Nanobody mutants against a Demequina Hsp90 activator homolog

The target is the Activator of Hsp90 ATPase homolog 1-like protein from Demequina.

Target sequence: MDISVEAPAEPPVLVATLRMPFPLSRVWTAVTEPLYIQEWFAPHGYTNRSVEMDVSPGGAWRMSQMDPEGNAFAFYGRFDIVERESRLRFSQTSEIFPDVTTWLRVEMAGSPAGTMMVVSHLFPSDYHRTAYLNLGGLARLREPLERLDTLLRSMS

Starting nanobody sequence: QVQLVESGGGMVQPGGSLRLSCAASGFTSSSYVEHWVRRAPGKGPEWVSTIFNPGGFISYADSVEGRFTISRDNAKNTLYLQMNSLKPEDTALYYCAKIVSKSGFGFKRYWGQGTQVTVSS

This is the structural model for those sequences.
Amino acid sequence: MDISVEAPAEPPVLVATLRMPFPLSRVWTAVTEPLYIQEWFAPHGYTNRSVEMDVSPGGAWRMSQMDPEGNAFAFYGRFDIVERESRLRFSQTSEIFPDVTTWLRVEMAGSPAGTMMVVSHLFPSDYHRTAYLNLGGLARLREPLERLDTLLRSMS
Amino acid sequence: QVQLVESGGGMVQPGGSLRLSCAASGFTSSSYVEHWVRRAPGKGPEWVSTIFNPGGFISYADSVEGRFTISRDNAKNTLYLQMNSLKPEDTALYYCAKIVSKSGFGFKRYWGQGTQVTVSS
Repeated sequence: MDISVEAPAEPPVLVATLRMPFPLSRVWTAVTEPLYIQEWFAPHGYTNRSVEMDVSPGGAWRMSQMDPEGNAFAFYGRFDIVERESRLRFSQTSEIFPDVTTWLRVEMAGSPAGTMMVVSHLFPSDYHRTAYLNLGGLARLREPLERLDTLLRSMS
Repeated sequence: QVQLVESGGGMVQPGGSLRLSCAASGFTSSSYVEHWVRRAPGKGPEWVSTIFNPGGFISYADSVEGRFTISRDNAKNTLYLQMNSLKPEDTALYYCAKIVSKSGFGFKRYWGQGTQVTVSS
């Protein structure tokens, strides 16, 4: 799986593009089922705990991400777009920046070779994007997607 | 080796002011987030204010906005919380916290020991 990441001058977004050799329906299931999301939606070495989510328009989500040393941080938000096998859009706020809301959009399409997926992380300003990047934000975008690929390979 | 030490707490009447300090030592990261967090008697932790370094991004909880001011002195590596117009409900143990990235893509949070603020007539 190749992941390319871009940070255009504007808008203040980080964009990850991936090509995955898996059926669109499998990819959709992995990115929308809470038990699957629990397995992949964190950086390498992190465990998702206290996962509560309603993957539907207006549904809330919350989880705690904990590293092996016990450092734990809460993340939470709401879904606003859930379009089967096409698009998700949801907000994200974290305990690291408690008053800052960002938005994620996941877009996907099938092809004979598998699934193309684009993940866009929108920040309130370029200042906020820069702060996120300075705190290791590229790895926090890339690593969950690597875990997603591992999960997709293990699904029958 | 890393340390955060709060000071400046005390007893004050309603409407009074206090300035809290948090001196940091042993930290090597150039990018970090600093918070003030408080614990009132019998309650869990409540986030008060955040400052991000570099660049000075600042935010406040609704309950303190307009009364409290977070700042830092980079030369002294010291975080401040100026607390004005204090109310009895501001009575709490105040902690500073520092969040640094680990190896480019993880976070570790450090806490000070706290300093007590008591607002009573």

All structures and outcomes here are computed rather than measured, so they are likely but unverified predictions.

In the starting design, the first parent, framework residue Ser59 rests against the target's Asp99. Is binding preserved in the S59R mutant? No, predicted binding is reduced. The model finds no reliable placement for this mutant, so its contacts are unknown. Arginine could pair with aspartate in principle, but may be too long for this spot.

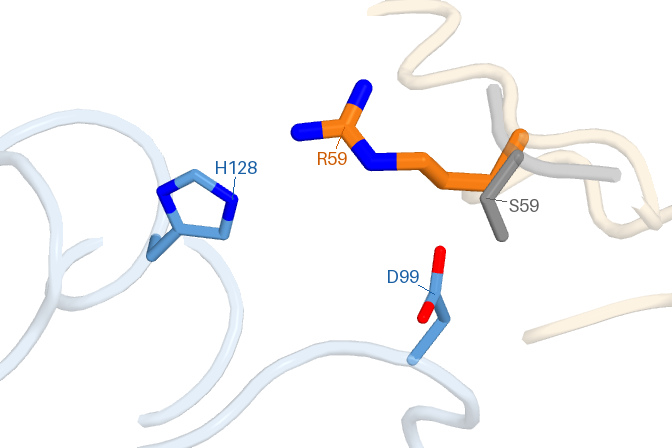
S59R beside target Asp99 and His128, with the old side chain gray, the new one orange and target residues blue. The close-ups each come from a single predicted structure, whose polar contacts are dashed; the text goes by what most predictions agree on, which may be fewer bonds.

His35, in the binder's CDR1 loop, lies against the target's Pro98. What does H35Y do to binding? It is predicted to impair binding severely. No trustworthy bound structure emerges, though a plausible explanation is that the larger tyrosine ring does not fit where histidine sits.

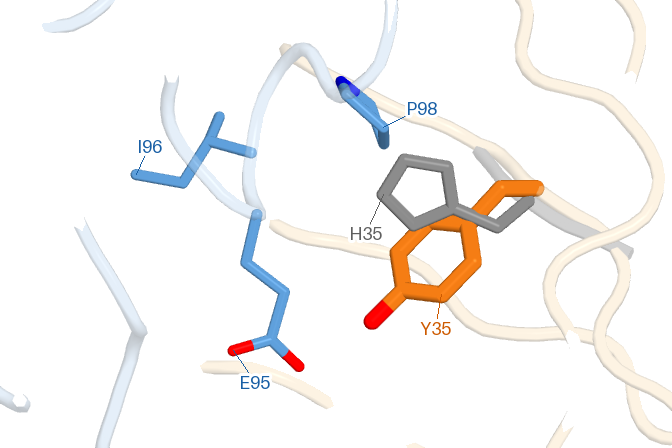
H35Y laid onto the parent's pose, with target Glu95, Ile96 and Pro98.

Gly106, in the binder's CDR3, only grazes the target's Tyr46. Is G106R a stronger binder than the parent, or a weaker one? A stronger one in the model, and it becomes the parent. Arg106 packs against target Tyr46, hydrogen-bonds to the His44 backbone and forms a salt bridge with Glu143. A long, positive side chain probably helps by reaching partners that glycine cannot, although contacts also shift elsewhere, including a new hydrogen bond from binder His35 to the backbone of target Ile96.

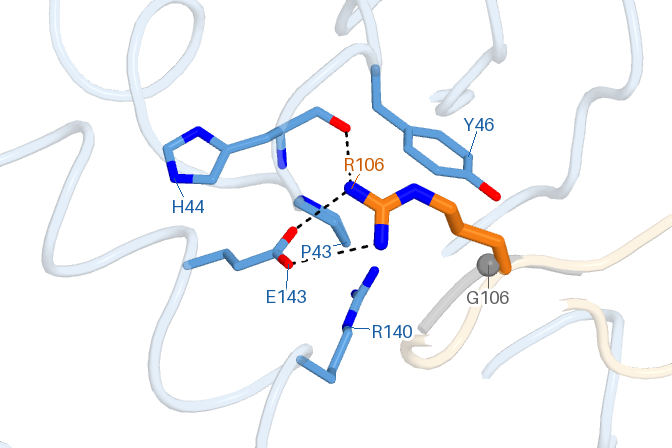
G106R with target Pro43, His44, Tyr46, Arg140 and Glu143.

The binder's Phe107, also in CDR3, sits among the target's Phe73, Ile96 and Leu135. Would swapping the parent for F107M improve the design? No, the predicted change is a lateral one, and the parent stays. Methionine touches the same residues, and its backbone hydrogen-bonds to target Tyr46. This suggests that the patch needs hydrophobic bulk more than an aromatic ring.

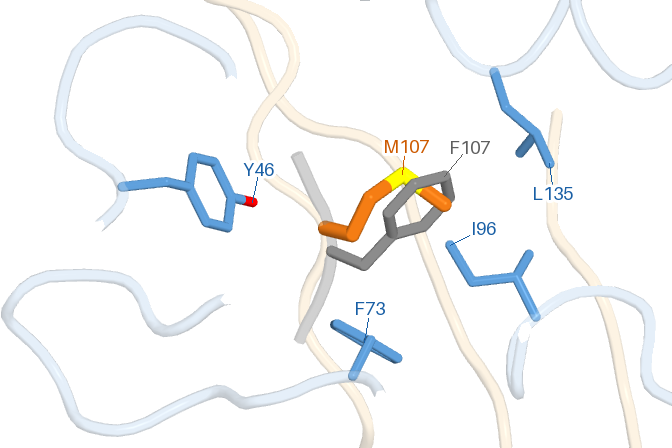
F107M with target Tyr46, Phe73, Ile96 and Leu135.

Gly104 in CDR3 makes only faint contact with the target's Leu135, Gly136 and Ala139. Does binding hold up in G104I? No, it is expected to fall. Isoleucine meets target Gly136, while binder Lys102 loses its salt bridge to target Glu69. The loop may depend on glycine's small size or backbone freedom at this point.

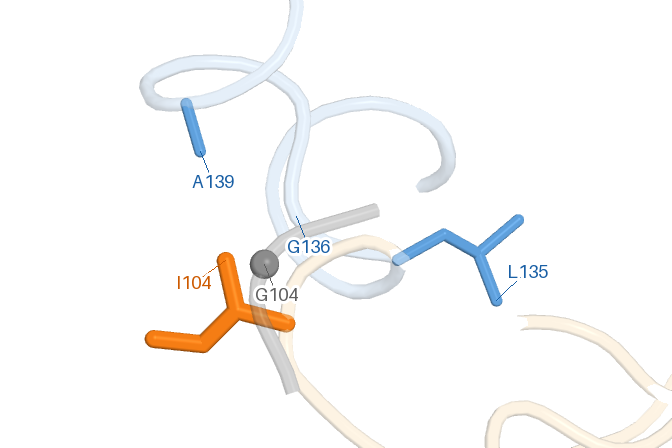
G104I with target Leu135, Gly136 and Ala139.

The parent's Arg106 engages the target's His44 backbone, Tyr46 and Glu143. How does R106Q affect binding? It weakens predicted binding. Glutamine still leans on target Tyr46, but the hydrogen bond and salt bridge disappear. Since both glycine and glutamine fall short, arginine's advantage probably comes from its charge and reach.

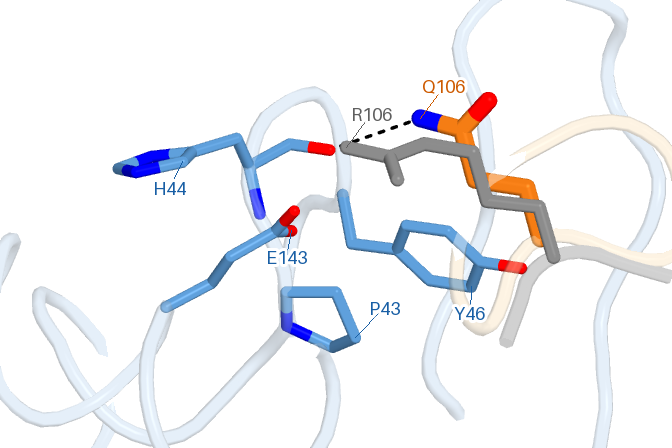
R106Q with target Pro43, His44, Tyr46 and Glu143.

Binder Phe107 covers the hydrophobic patch of target Phe73, Ile96 and Leu135. Which better describes F107A, stronger than the parent or weaker? Far weaker, by prediction. Alanine reaches only Phe73 in that patch, and the binder's His35 and Ser59 lose their hydrogen bonds to the target. A methyl group likely leaves empty the space that phenylalanine or methionine fills.

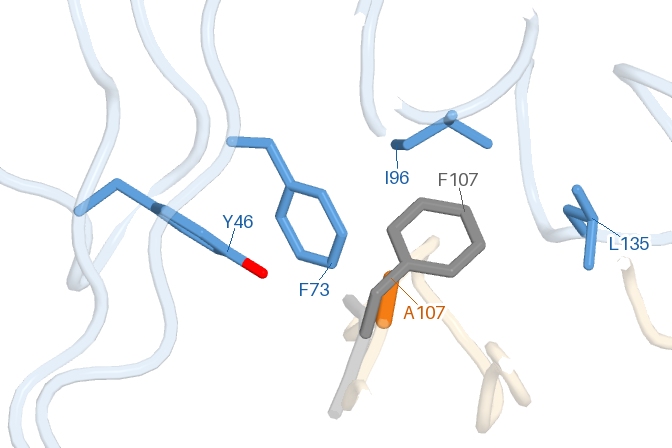
F107A with target Tyr46, Phe73, Ile96 and Leu135.

Phe105 in CDR3 contacts the target's Tyr132, Leu135, Gly136, Gly137 and Arg140, and shares a backbone hydrogen bond with Leu135. Would F105N be an improvement on the parent? No, it is a predicted setback. Asparagine hydrogen-bonds to target Glu143 and, through its backbone, to Arg140. These polar contacts apparently fail to repay the loss of the ring's broad packing.

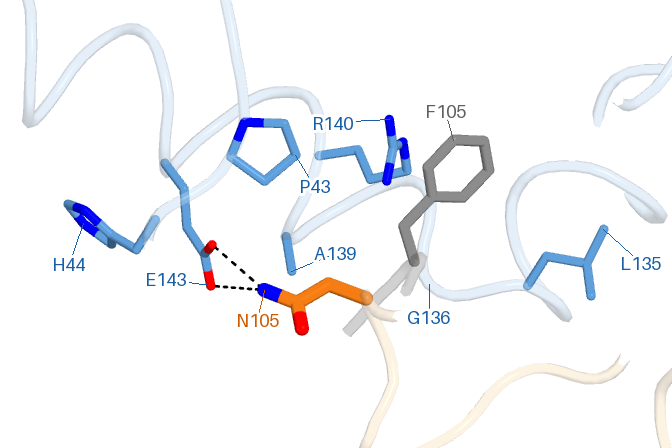
F105N with target Pro43, His44, Leu135, Gly136, Ala139, Arg140 and Glu143.

Lys108 in CDR3 lies along the target's Asn71. Is binding maintained with K108H? No, computed binding drops. Histidine keeps that contact and adds hydrogen bonds to target Glu69 and Asn71, but binder Arg106 slips off target Tyr46. That loss, or the removal of a positive charge near acidic target residues, may outweigh the new bonds.

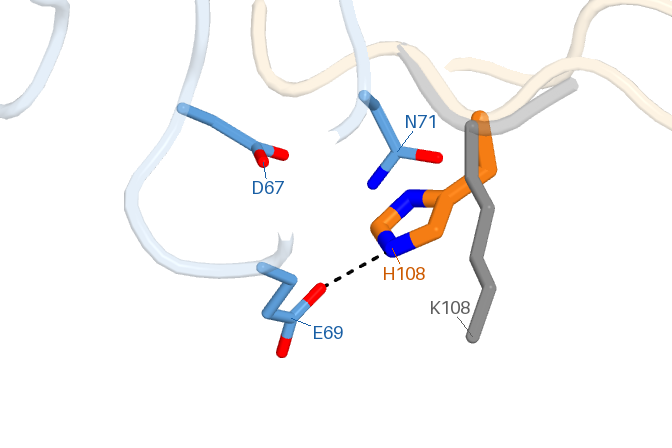
K108H with target Asp67, Glu69 and Asn71.

Gly56, in the binder's CDR2, just brushes the target's Tyr127. What effect does G56L have on binding? It leaves predicted binding about the same, and the parent is retained. Leucine settles against target Tyr127, and binder His35 gains packing with target Ile96. There seems to be room for a side chain here, but little reward for it.

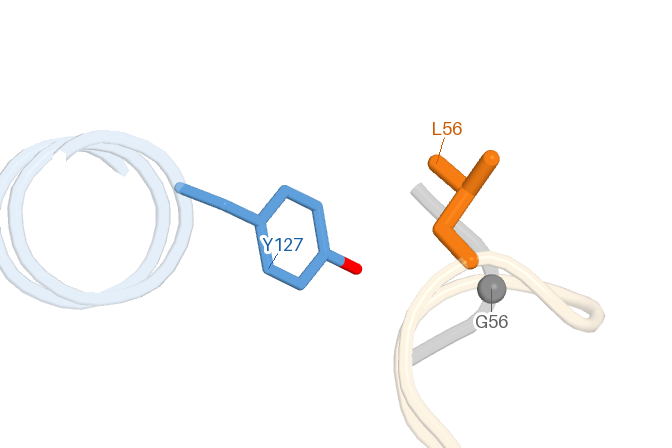
G56L with target Tyr127.

F107T puts threonine in place of the binder ring that touches target Phe73, Ile96 and Leu135. Does this mutant bind more strongly than the parent, or more weakly? Much more weakly, the model predicts, and it yields no dependable pose. Threonine is short and partly polar, so the result fits the inference from methionine and alanine that this position needs a large nonpolar group.

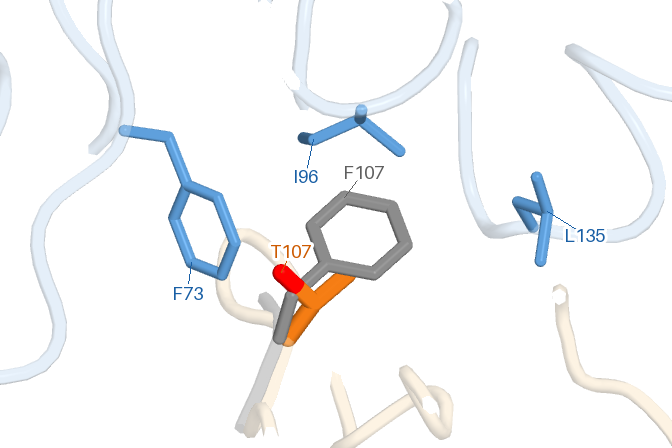
F107T laid onto the parent's pose, with target Phe73, Ile96 and Leu135.

Ser101 in CDR3 scarcely reaches the target's Leu135. Would exchanging the parent for S101Y give a better binder? Yes, it is a predicted improvement, and the parent now carries G106R+S101Y. Tyrosine packs against target Leu135, while binder Phe105 gives up that leucine and gains target Phe75. The benefit may come both from the new ring's coverage and from this rearrangement of the loop's contacts.

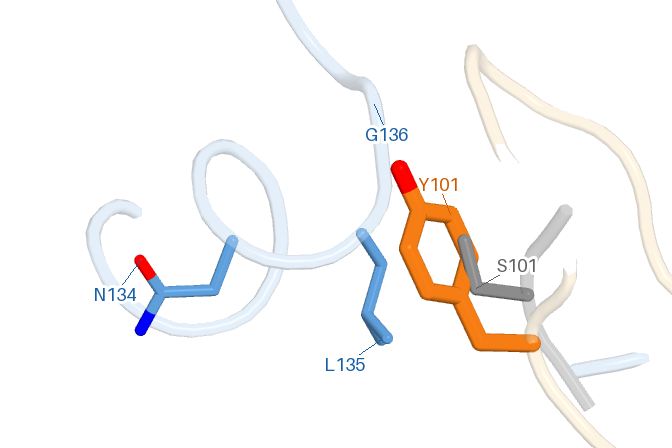
S101Y with target Asn134, Leu135 and Gly136.

In this parent, Ser31 of CDR1 has only glancing contact with the target's Leu135. Is binding preserved in S31T? It is preserved and improved in the model, so the mutation joins the parent. Threonine adds a methyl group but touches that leucine just as lightly, and the contacts do not explain the gain.

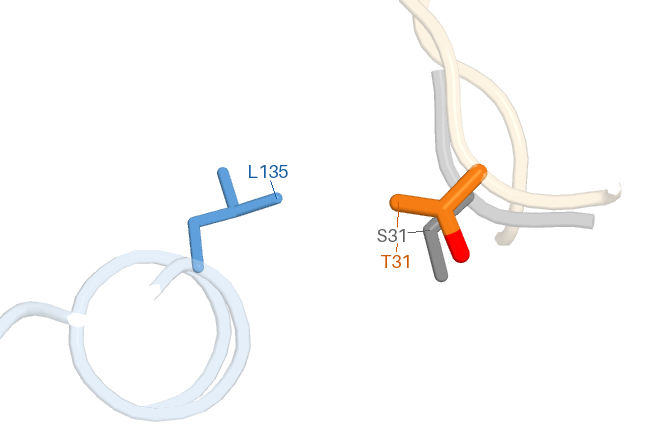
S31T with target Leu135.

The binder's Tyr101 rests on the target's Leu135. What does Y101I do to binding? It impairs modelled binding. Isoleucine still reaches that leucine, but binder Phe107 no longer does, and binder Phe105 loses target Phe75. The tyrosine ring may help hold its neighbours in place in a way that a branched aliphatic side chain cannot.

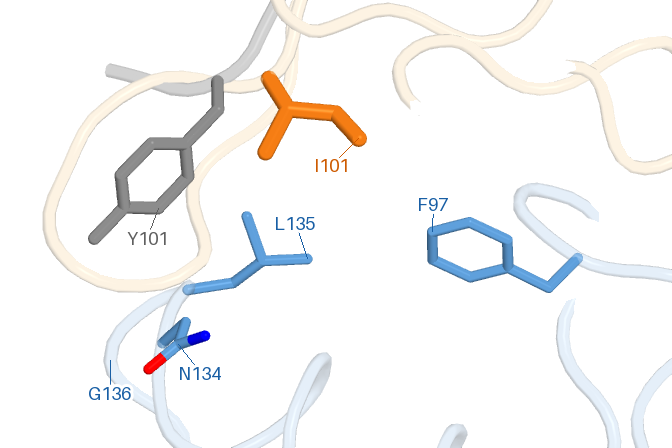
Y101I with target Phe97, Asn134, Leu135 and Gly136.

Y101L replaces the same binder tyrosine, against target Leu135, with leucine. Is the mutant stronger or weaker than the parent? It is predicted to be far weaker. Leucine keeps the direct contact, yet binder Phe105 again parts from target Phe75. Hydrophobicity alone thus seems insufficient at position 101, though the contacts do not show why leucine fares worse than isoleucine.

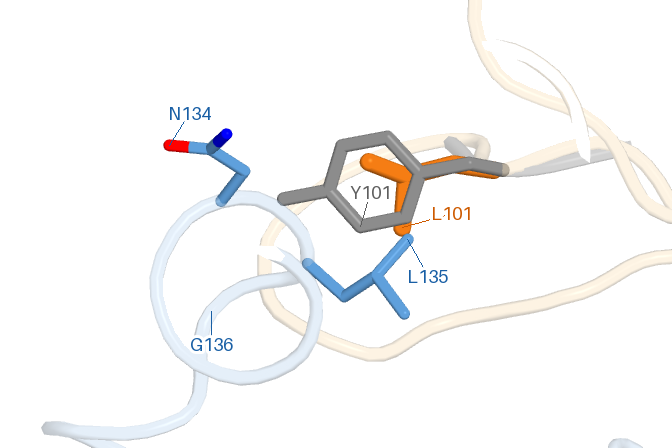
Y101L with target Asn134, Leu135 and Gly136.

Binder Phe105 now nestles against target Pro43, Phe75, Gly136 and Arg140, with its backbone hydrogen-bonded to Tyr46. Would moving to F105S improve the design? No, the model predicts a large setback. Serine keeps target Pro43 and the bond to Tyr46, and adds a backbone bond to Arg140, but the remaining packing is gone. As with asparagine, hydrogen bonds appear to be a poor substitute for the ring.

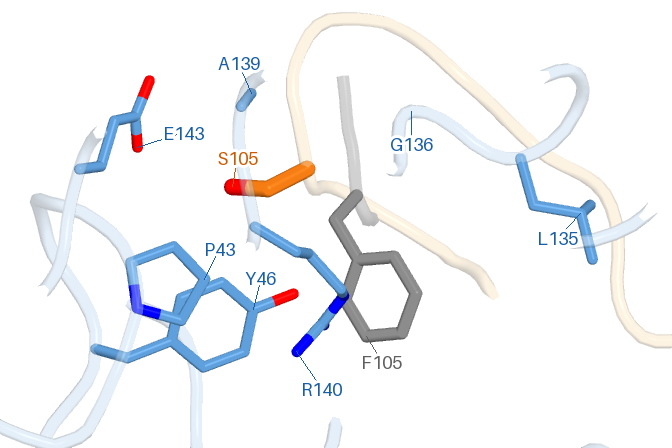
F105S with target Pro43, Tyr46, Leu135, Gly136, Ala139, Arg140 and Glu143.

F105E places glutamate where the binder's ring meets target Pro43, Phe75, Gly136 and Arg140. Is binding retained? No, predicted binding is greatly reduced. The backbone bond to target Tyr46 survives, but glutamate packs only against Ala139 and sits close to the similarly charged Glu143. Repulsion probably adds to the cost of losing the ring.

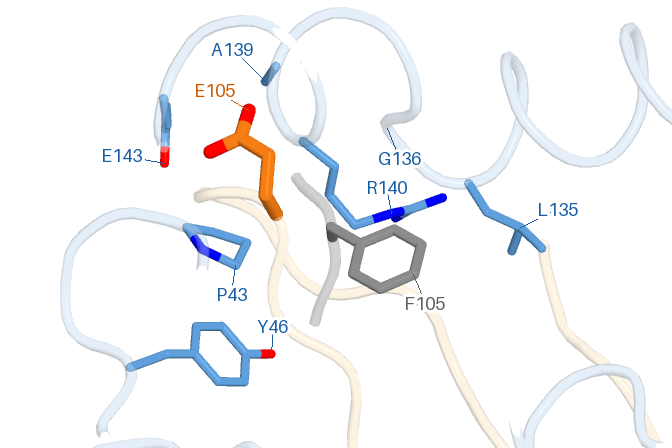
F105E with target Pro43, Tyr46, Leu135, Gly136, Ala139, Arg140 and Glu143.

Gly55 in CDR2 lightly touches the target's Tyr127. How does G55I change binding? It is expected to weaken it. Isoleucine contacts target Tyr127 and Ala131, and its backbone hydrogen-bonds to that tyrosine, while binder Phe105 loses target Gly136. A branched residue may strain the turn or shift the binder enough to outweigh the local gains.

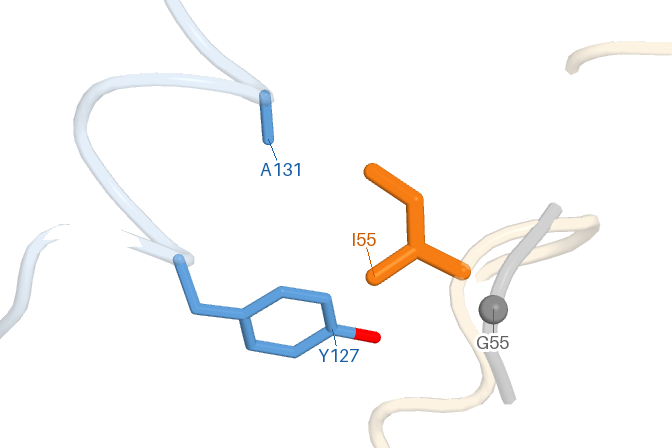
G55I with target Tyr127 and Ala131.

The best design in the series is S31T+S101Y+G106R, which has a confidently modelled interface and is predicted to bind far better than the start.

Final sequence: QVQLVESGGGMVQPGGSLRLSCAASGFTSSTYVEHWVRRAPGKGPEWVSTIFNPGGFISYADSVEGRFTISRDNAKNTLYLQMNSLKPEDTALYYCAKIVYKSGFRFKRYWGQGTQVTVSS

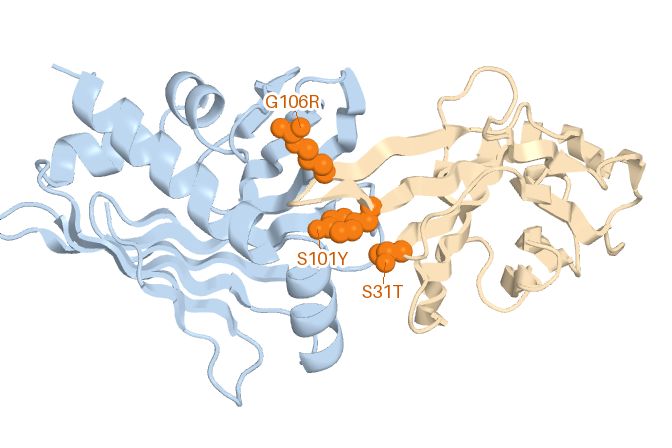
The whole final complex, with the target pale blue, the binder pale orange and the side chains of S31T+S101Y+G106R as orange spheres.

Against this target, the predictions favor a CDR3 with large side chains at several key positions. Binder position 107 needs hydrophobic bulk, phenylalanine or methionine, over target Phe73, Ile96 and Leu135. Position 105 does best with phenylalanine, against target Pro43, Phe75, Gly136 and Arg140, and position 101 with tyrosine on target Leu135. Arginine is preferred at 106, although of its earlier contacts only the packing with target Tyr46 remains in the final model.

Around this core, the predictions favor the binder's Thr31, His35, Ser59 and Lys108 over the alternatives tried, and glycine over isoleucine at 55 and 104, while position 56 tolerates leucine. Binder Val33 and Phe52 on target Phe97, and binder Arg109 paired with target Glu95, also belong to the modelled interface but are not varied here. The changes to avoid are small or polar residues at 105 and 107, negative charge near target Glu143, branched aliphatic residues at 101, and much larger side chains at 35 and 59. An added contact does not by itself improve predicted binding, especially when it disturbs the CDR3 packing already in place.